# Recognition of lumazine synthase by a helical minibinder

A phenylalanine projects from a helix of 6,7-dimethyl-8-ribityllumazine synthase, an enzyme of riboflavin biosynthesis, and both helices of a 69-residue minibinder gather around its ring. Nearby, the target offers isoleucines, a lysine, glutamates and another phenylalanine on a loop. All structures here are models, and the effect of each mutation on binding is computed rather than measured.

Target sequence: MNVIEGKMTQDGIKVGIVVARFNEFITSKLLGGAKDGLVRHDVPEENIDVAWVPGAFEIPLIAKKMAKSRKYDAIICLGAVIRGATSHYDYVCNEVSKGIASVSLESEIPVMFGVVTTENIEQAIERAGTKAGNKGYDCALGAIEMINLVRQIG

Starting binder: SNPGSGANSPAYREKLREELMEMLAQFAEHEPLLQKKIADGESEETIEEYREIEAAMLKSIAEQKALLQ

Predicted starting complex, target first:
Amino acid sequence: MNVIEGKMTQDGIKVGIVVARFNEFITSKLLGGAKDGLVRHDVPEENIDVAWVPGAFEIPLIAKKMAKSRKYDAIICLGAVIRGATSHYDYVCNEVSKGIASVSLESEIPVMFGVVTTENIEQAIERAGTKAGNKGYDCALGAIEMINLVRQIG
Amino acid sequence: SNPGSGANSPAYREKLREELMEMLAQFAEHEPLLQKKIADGESEETIEEYREIEAAMLKSIAEQKALLQ
């Protein structure tokens, strides 16, 4: 049995990050976590590009442009969709997740889904914290692992 | 106010107002959460995390208000 695993080593890794401004009190913490995860694994800050978009709905377009540029080994998508009084929550979540997944499959580049979708603010804070976990940090670790896995499979 | 934003359409300004109203509603939801964490004797680390969120909300609200001036 041959087991192929993505290691956590850094070798010329370049990462594009798309982060939504809407709910910035959450998404800025997700960005902080993602940067921390990358830098702690020796990804140079000059190898990390950050693009701010108005809201989660705009993420897939910019993720696709970053992927098509062929500048990045992985894309990290960061956003926060918190259920409001309208039915649009479900449509935004579905369209964003479908769009992000489509970019990854079409480009064959890892695209990490760091869009937190929660019922309320407290849940969002819990997913963007330092002690209870940070979804942005988890995406950074996943990106490094997936980059190394993709490089082995070819 | 931002004098350099001469492309401020009525639709864009209405979007800014809707976002501000949501920010204010989120702040109103957050404040009782912070007070409950304090009252329940949550760790100083947890309370500081919620205070940082509050500060970020207030900063965003102030910036949004400035865009609407």
């Amino acid at each position: 049995m041959n087991v192929i695993e993505g290691k956590m080593t850094q070798d010329g890794i370049k990462v594009g990050i798309v982060v939504a401004r809407f709910n910035e009190f959450i998404t800025s913490k997700l960005l902080g976590g993602a940067k921390d995860g990358l830098v702690r694994h020796d990804v140079p800050e000059e190898n990390i590009d950050v693009a701010w978009v108005p809201g989660a709905f705009e993420i897939p377009l910019i993720a696709k442009k970053m992927a098509k540029s062929r500048k990045y080994d992985a894309i990290i998508c960061l956003g926060a969709v918190i259920r409001g009084a309208t039915s649009h929550y479900d449509y935004v979540c579905n369209e964003v997740s479908k769009g992000i997944a489509s970019v990854s499959l079409e480009s064959e580049i890892p695209v990490m889904f760091g869009v937190v979708t929660t019922e309320n603010i407290e849940q969002a804070i819990e997913r963007a914290g330092t002690k209870a976990g940070n979804k942005g940090y988890d995406c950074a670790l996943g990106a490094i692992e997936m980059i190394n896995l993709v490089r082995q499979i070819g | 106010s931002n004098p350099g934003s001469g492309a401020n359409s009525p639709a864009y300004r209405e979007k800014l107002r809707e976002e501000l109203m949501e920010m204010l509603a989120q702040f109103a939801e957050h404040e009782p959460l912070l007070q409950k964490k304090i009252a329940d004797g949550e760790s100083e680390e947890t309370i500081e995390e919620y205070r940082e969120i509050e500060a970020a909300m207030l900063k965003s609200i102030a910036e949004q208000k400035a865009l609407l001036q």

The central ring is target F25, met by Q26 from binder helix 1 and by I53, A56 and M57 from helix 2. Helix 1 also reaches target F22, N23, I121 and E122, while helix 2 extends over target K29 and I125. Each trial modifies the baseline, the best design so far, and is compared with it.

## 1. H30->Y/M57->I

The double mutation H30->Y/M57->I is predicted to be deleterious. In the baseline, binder H30 on helix 1 grazes target I125, and M57 on helix 2 rests against target F25 and I121. The variant cannot be placed reliably on the target, so its contacts are unknown and neither mutation can be singled out.

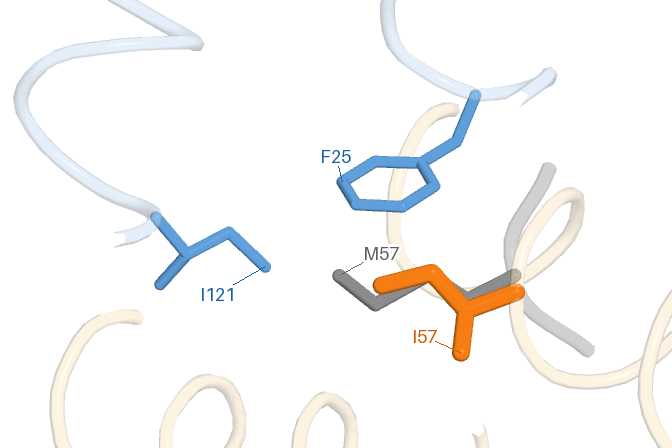
Binder M57->I beside target F25 and I121, with the old side chain gray, the new one orange and target residues blue. The close-ups each come from a single predicted structure, whose polar contacts are dashed; only those that persist from model to model count as bonds in the text.

## 2. E49->F

On helix 2, E49->F is predicted to be beneficial. The binder's glutamate only skims target K29, I125 and the loop from A128 to T130, whereas phenylalanine settles against K29, I125, A128 and G129. The ring probably covers nonpolar surface that a carboxylate serves poorly, outweighing a lost contact between binder M57 and target I121. F49 enters the baseline.

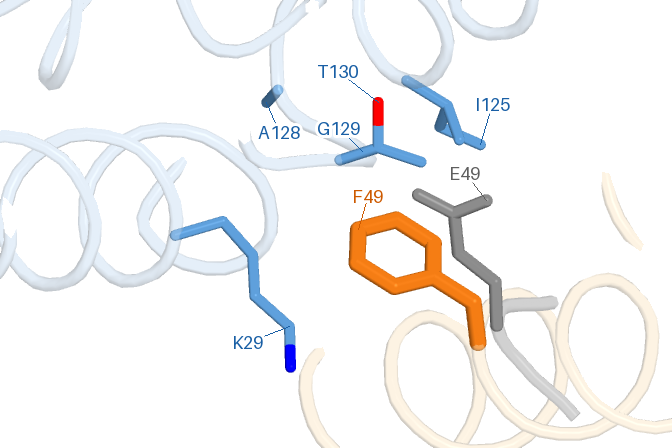
Binder E49->F with target K29, I125, A128, G129 and T130.

## 3. I53->V

A deleterious effect is predicted for I53->V. Binder I53 reaches from helix 2 to target F25, K29 and I125; valine keeps F25 and I125 but loses K29. Both side chains are branched and nonpolar, which suggests that isoleucine's extra carbon helps fill this space. I53 stays.

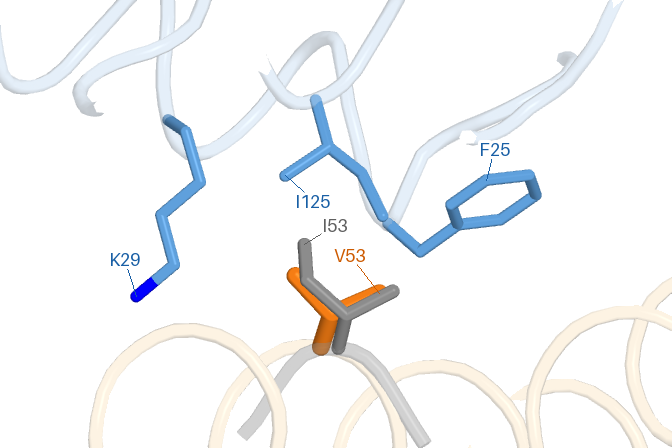
Binder I53->V among target F25, K29 and I125.

## 4. E29->H/L33->R

Together, the helix 1 mutations E29->H/L33->R are predicted to be strongly deleterious. Binder E29 originally lies against target I121, and binder L33 against target E122. Although arginine could in principle pair with that glutamate, the variant has no dependable bound arrangement, leaving the cause unresolved.

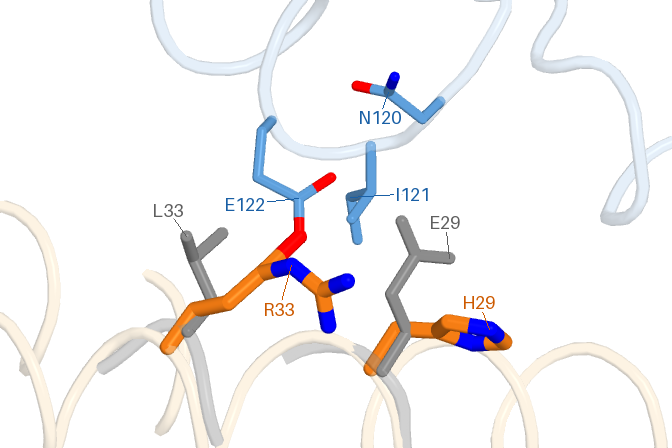
Binder E29->H/L33->R near target N120, I121 and E122.

## 5. L33->H

The single mutation L33->H is predicted to be deleterious. Histidine makes only glancing contact with target E122, where the binder's leucine fits closely. Binder Y50 gains a hydrogen bond and packing with E122, but these apparently do not make up for losing the aliphatic side chain. The baseline keeps L33.

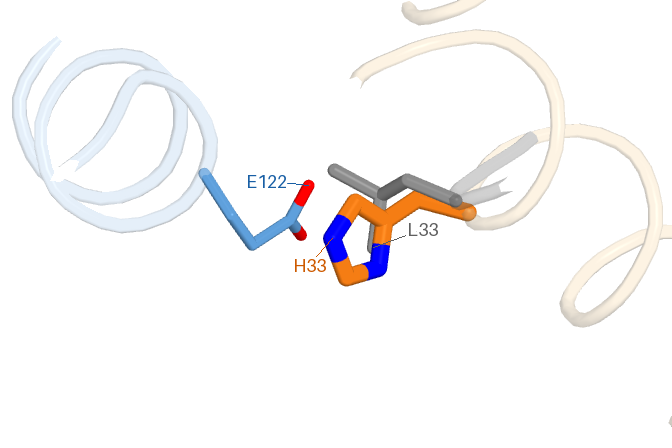
Binder L33->H beside target E122.

## 6. E22->I

For E22->I, on helix 1, the prediction is beneficial. In the current baseline the binder's glutamate merely brushes the target loop residues F22 and G84. Isoleucine nestles against target F22 and A85, plausibly because an aromatic ring and a methyl group suit a hydrocarbon partner better than a charged one. I22 is carried forward with F49.

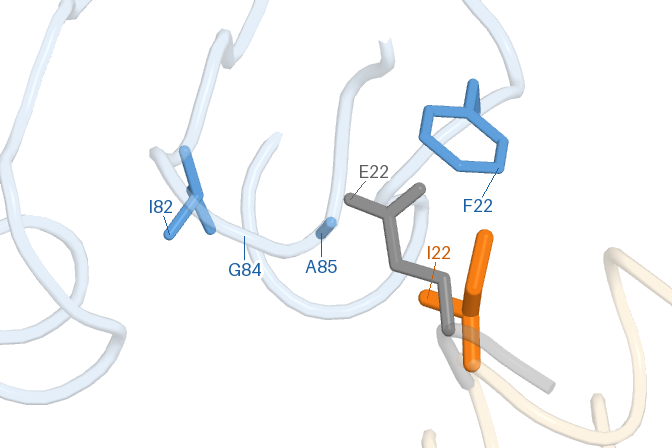
Binder E22->I with target F22, I82, G84 and A85.

## 7. F49->L/S60->T

The helix 2 pair F49->L/S60->T is predicted to be strongly deleterious. Leucine retains the ring's target partners except T130, and threonine loses serine's faint contact with target E24. Elsewhere, binder I22 parts from target F22, binder E52 takes the place of I53 against target K29, and binder E63 no longer sits near the like charge of target E24. The penalty may reflect this wider rearrangement and cannot be assigned to either mutation alone.

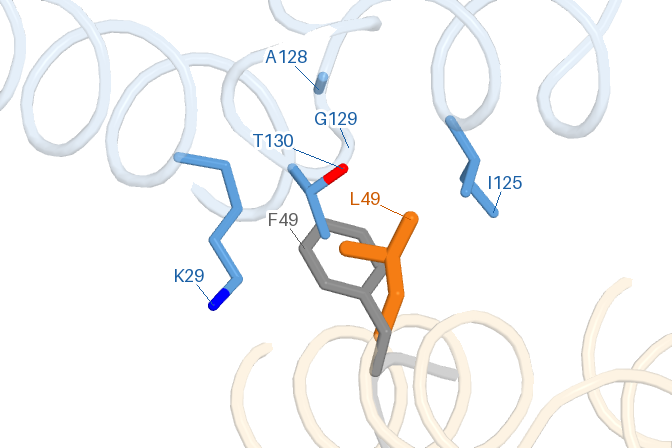
Binder F49->L with target K29, I125, A128, G129 and T130.

## 8. H30->F/F49->N

In combination, H30->F/F49->N is predicted to be neutral. Binder N49 trades the ring's broad packing for a hydrogen bond to target K29, while binder F30 now leans on target I125. Binder E45 gains a hydrogen bond to target T130, and binder I53 loses target K29. Gains and losses may cancel, and the baseline is unchanged.

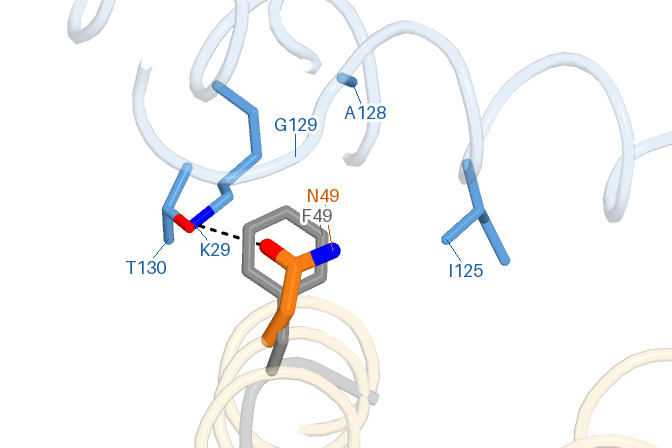
Binder F49->N with target K29, I125, A128, G129 and T130.

## 9. A39->E/F49->E

The prediction for A39->E/F49->E is deleterious. Binder position 39, on helix 1, makes no lasting target contact as either residue. Glutamate at 49 keeps only target G129, giving up K29, I125, A128 and T130. Since this reverses trial 2, loss of the ring is the likely cause, though E39 may contribute.

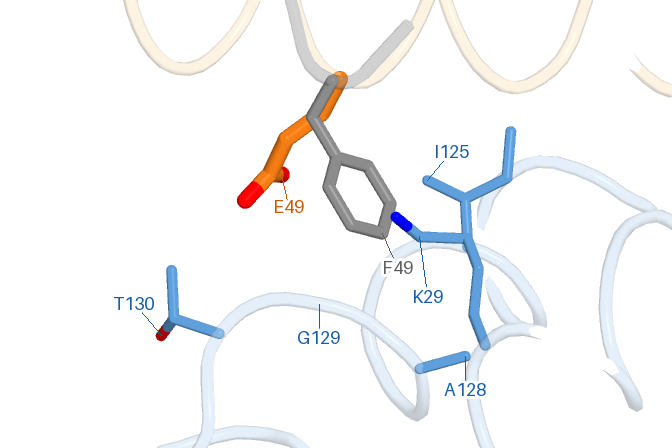
Binder F49->E with target K29, I125, A128, G129 and T130.

## 10. M21->K/A56->T

Introducing M21->K/A56->T is predicted to be beneficial. On binder helix 1, neither methionine nor lysine at 21 steadily engages the target. On helix 2, threonine preserves alanine's contact with target F25 and extends to E24. The larger side chain may improve the fit, and lysine may suit an exposed position, but their effects are not separated. Both join the baseline.

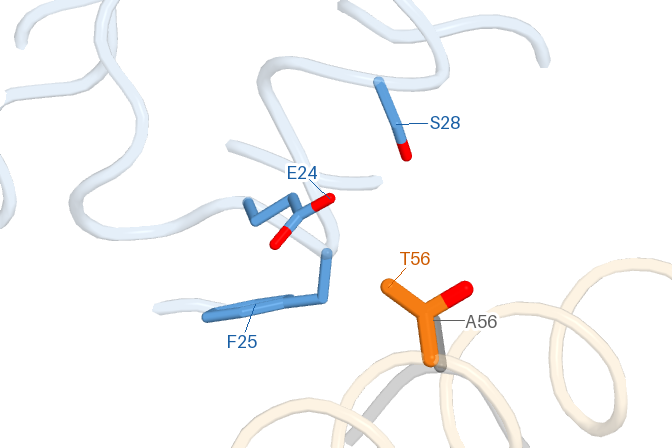
Binder A56->T beside target E24, F25 and S28.

## 11. L33->P/E52->K

A strongly deleterious outcome is predicted for L33->P/E52->K. Binder L33, by now touching target I121 as well as E122, gives way to a proline that holds neither. On helix 2, binder E52 forms a salt bridge with target K29, which the new lysine scarcely meets. Proline tends to distort helices and like charges repel, so either mutation could be responsible.

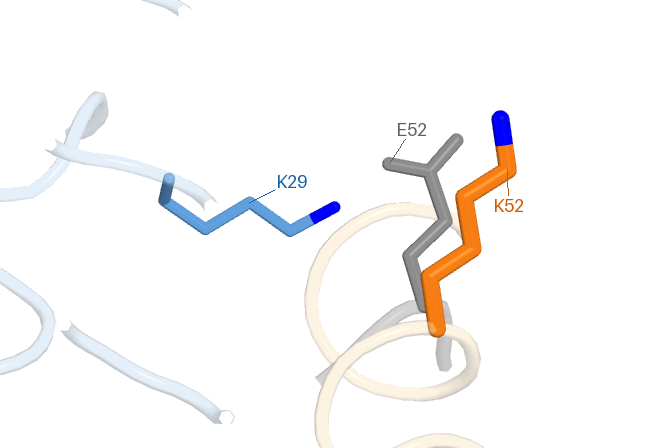
Binder E52->K opposite target K29.

## 12. E19->I

The helix 1 mutation E19->I is predicted to be neutral. Old and new side chains both lie against target F22. Unlike the same substitution at binder position 22, this one adds no packing partner, which may explain the lack of gain. E19 remains.

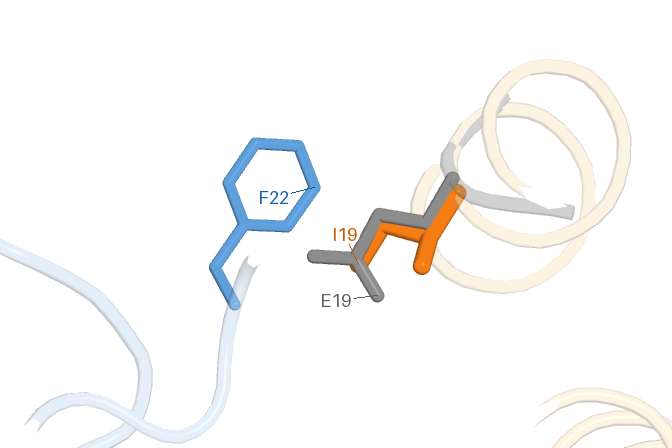
Binder E19->I beside target F22.

## 13. Q26->M

Also on helix 1, Q26->M is predicted to be deleterious. The binder's glutamine contacts target F25 and I121 while hydrogen bonding to target N23. Methionine keeps that packing and adds target A85, but lacks the amide and loses the bond. The polar interaction appears to be worth more than the extra nonpolar contact, and Q26 is retained.

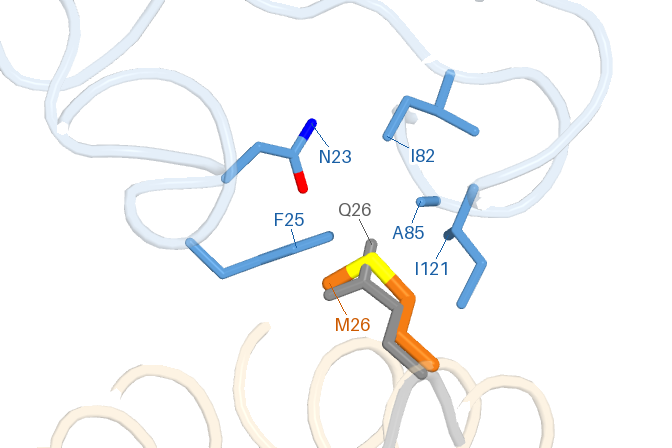
Binder Q26->M among target N23, F25, I82, A85 and I121.

## 14. E52->Q

A neutral result is predicted for E52->Q. The binder's salt bridge to target K29 becomes a hydrogen bond, suggesting that an uncharged acceptor can satisfy the lysine about as well as a carboxylate. The baseline keeps E52.

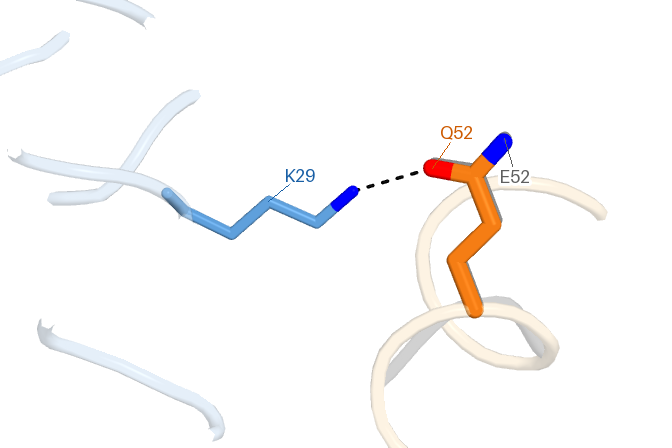
Binder E52->Q opposite target K29.

## 15. E52->D

Shortening the side chain with E52->D is predicted to be neutral. Aspartate maintains the salt bridge to target K29 and also rests against it. Lysine's flexibility probably accommodates either length, and the mutation is not adopted.

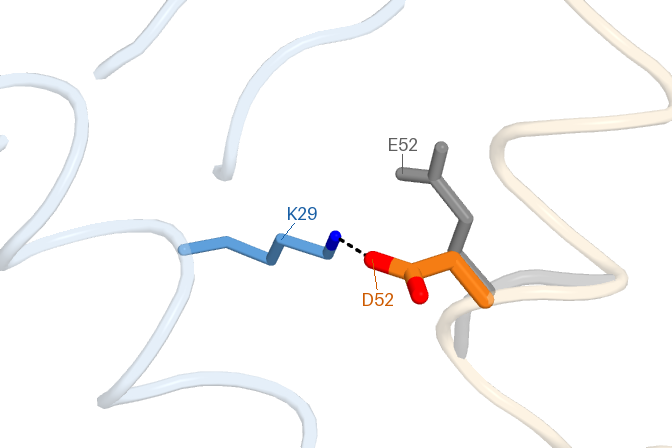
Binder E52->D opposite target K29.

## 16. T56->V

For T56->V, the predicted effect is neutral. Valine resembles threonine in shape and likewise contacts target E24 and F25. The binder's hydroxyl therefore seems dispensable, consistent with a role in filling space. T56 stays.

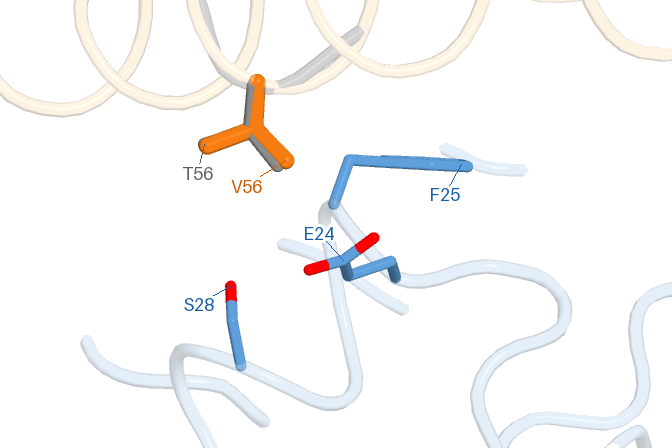
Binder T56->V beside target E24, F25 and S28.

## 17. E52->R

The charge reversal E52->R is predicted to be strongly deleterious. It removes the carboxylate that pairs with target K29, and no trustworthy model of the complex emerges. Repulsion is a reasonable inference: acidic and amide side chains are tolerated at this binder position, whereas both variants with a positive residue fare badly. Only this trial isolates the reversal, and arginine's bulk may also matter.

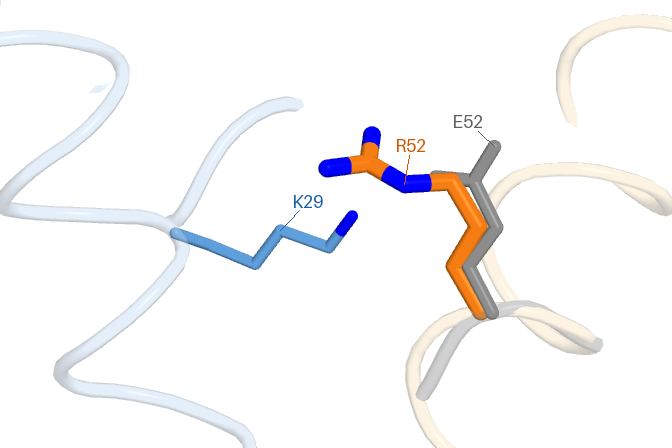
Binder E52->R near target K29, with the variant laid onto the baseline's pose.

## The resulting design

The best design overall is the baseline set in trial 10, which carries M21->K/E22->I/E49->F/A56->T. It is predicted to bind far better than the starting design, and its interface is modelled with confidence.

Final binder: SNPGSGANSPAYREKLREELKIMLAQFAEHEPLLQKKIADGESEETIEFYREIEATMLKSIAEQKALLQ

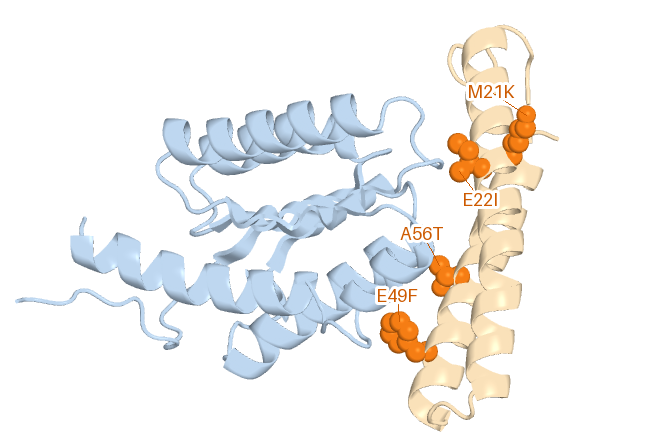
The whole final complex, with the target pale blue, the binder pale orange and side chains that differ from the start as orange spheres.

## What the target asks of a binder

The predictions favor close nonpolar packing around target F25, I121 and I125. On binder helix 2, that means isoleucine rather than valine at 53 and a compact side chain, threonine or valine, at 56. Phenylalanine is preferred to glutamate at 49, facing the target loop around G129, although asparagine is tolerated when accompanied by binder F30. On helix 1, the predictions favor isoleucine at 22, against target F22 and A85, and leucine at 33, against target I121 and E122. Binder position 19 accepts glutamate or isoleucine. Binder E29, Y50 and M57 also line the interface, but their individual contributions are untested.

The favored polar groups are glutamine at binder position 26, hydrogen bonded to target N23, and an acid or amide at 52 to meet target K29. The predictions argue against a positive charge at 52, against histidine and possibly proline or arginine at 33, and against trading the hydrogen bond at 26 for more hydrophobic surface.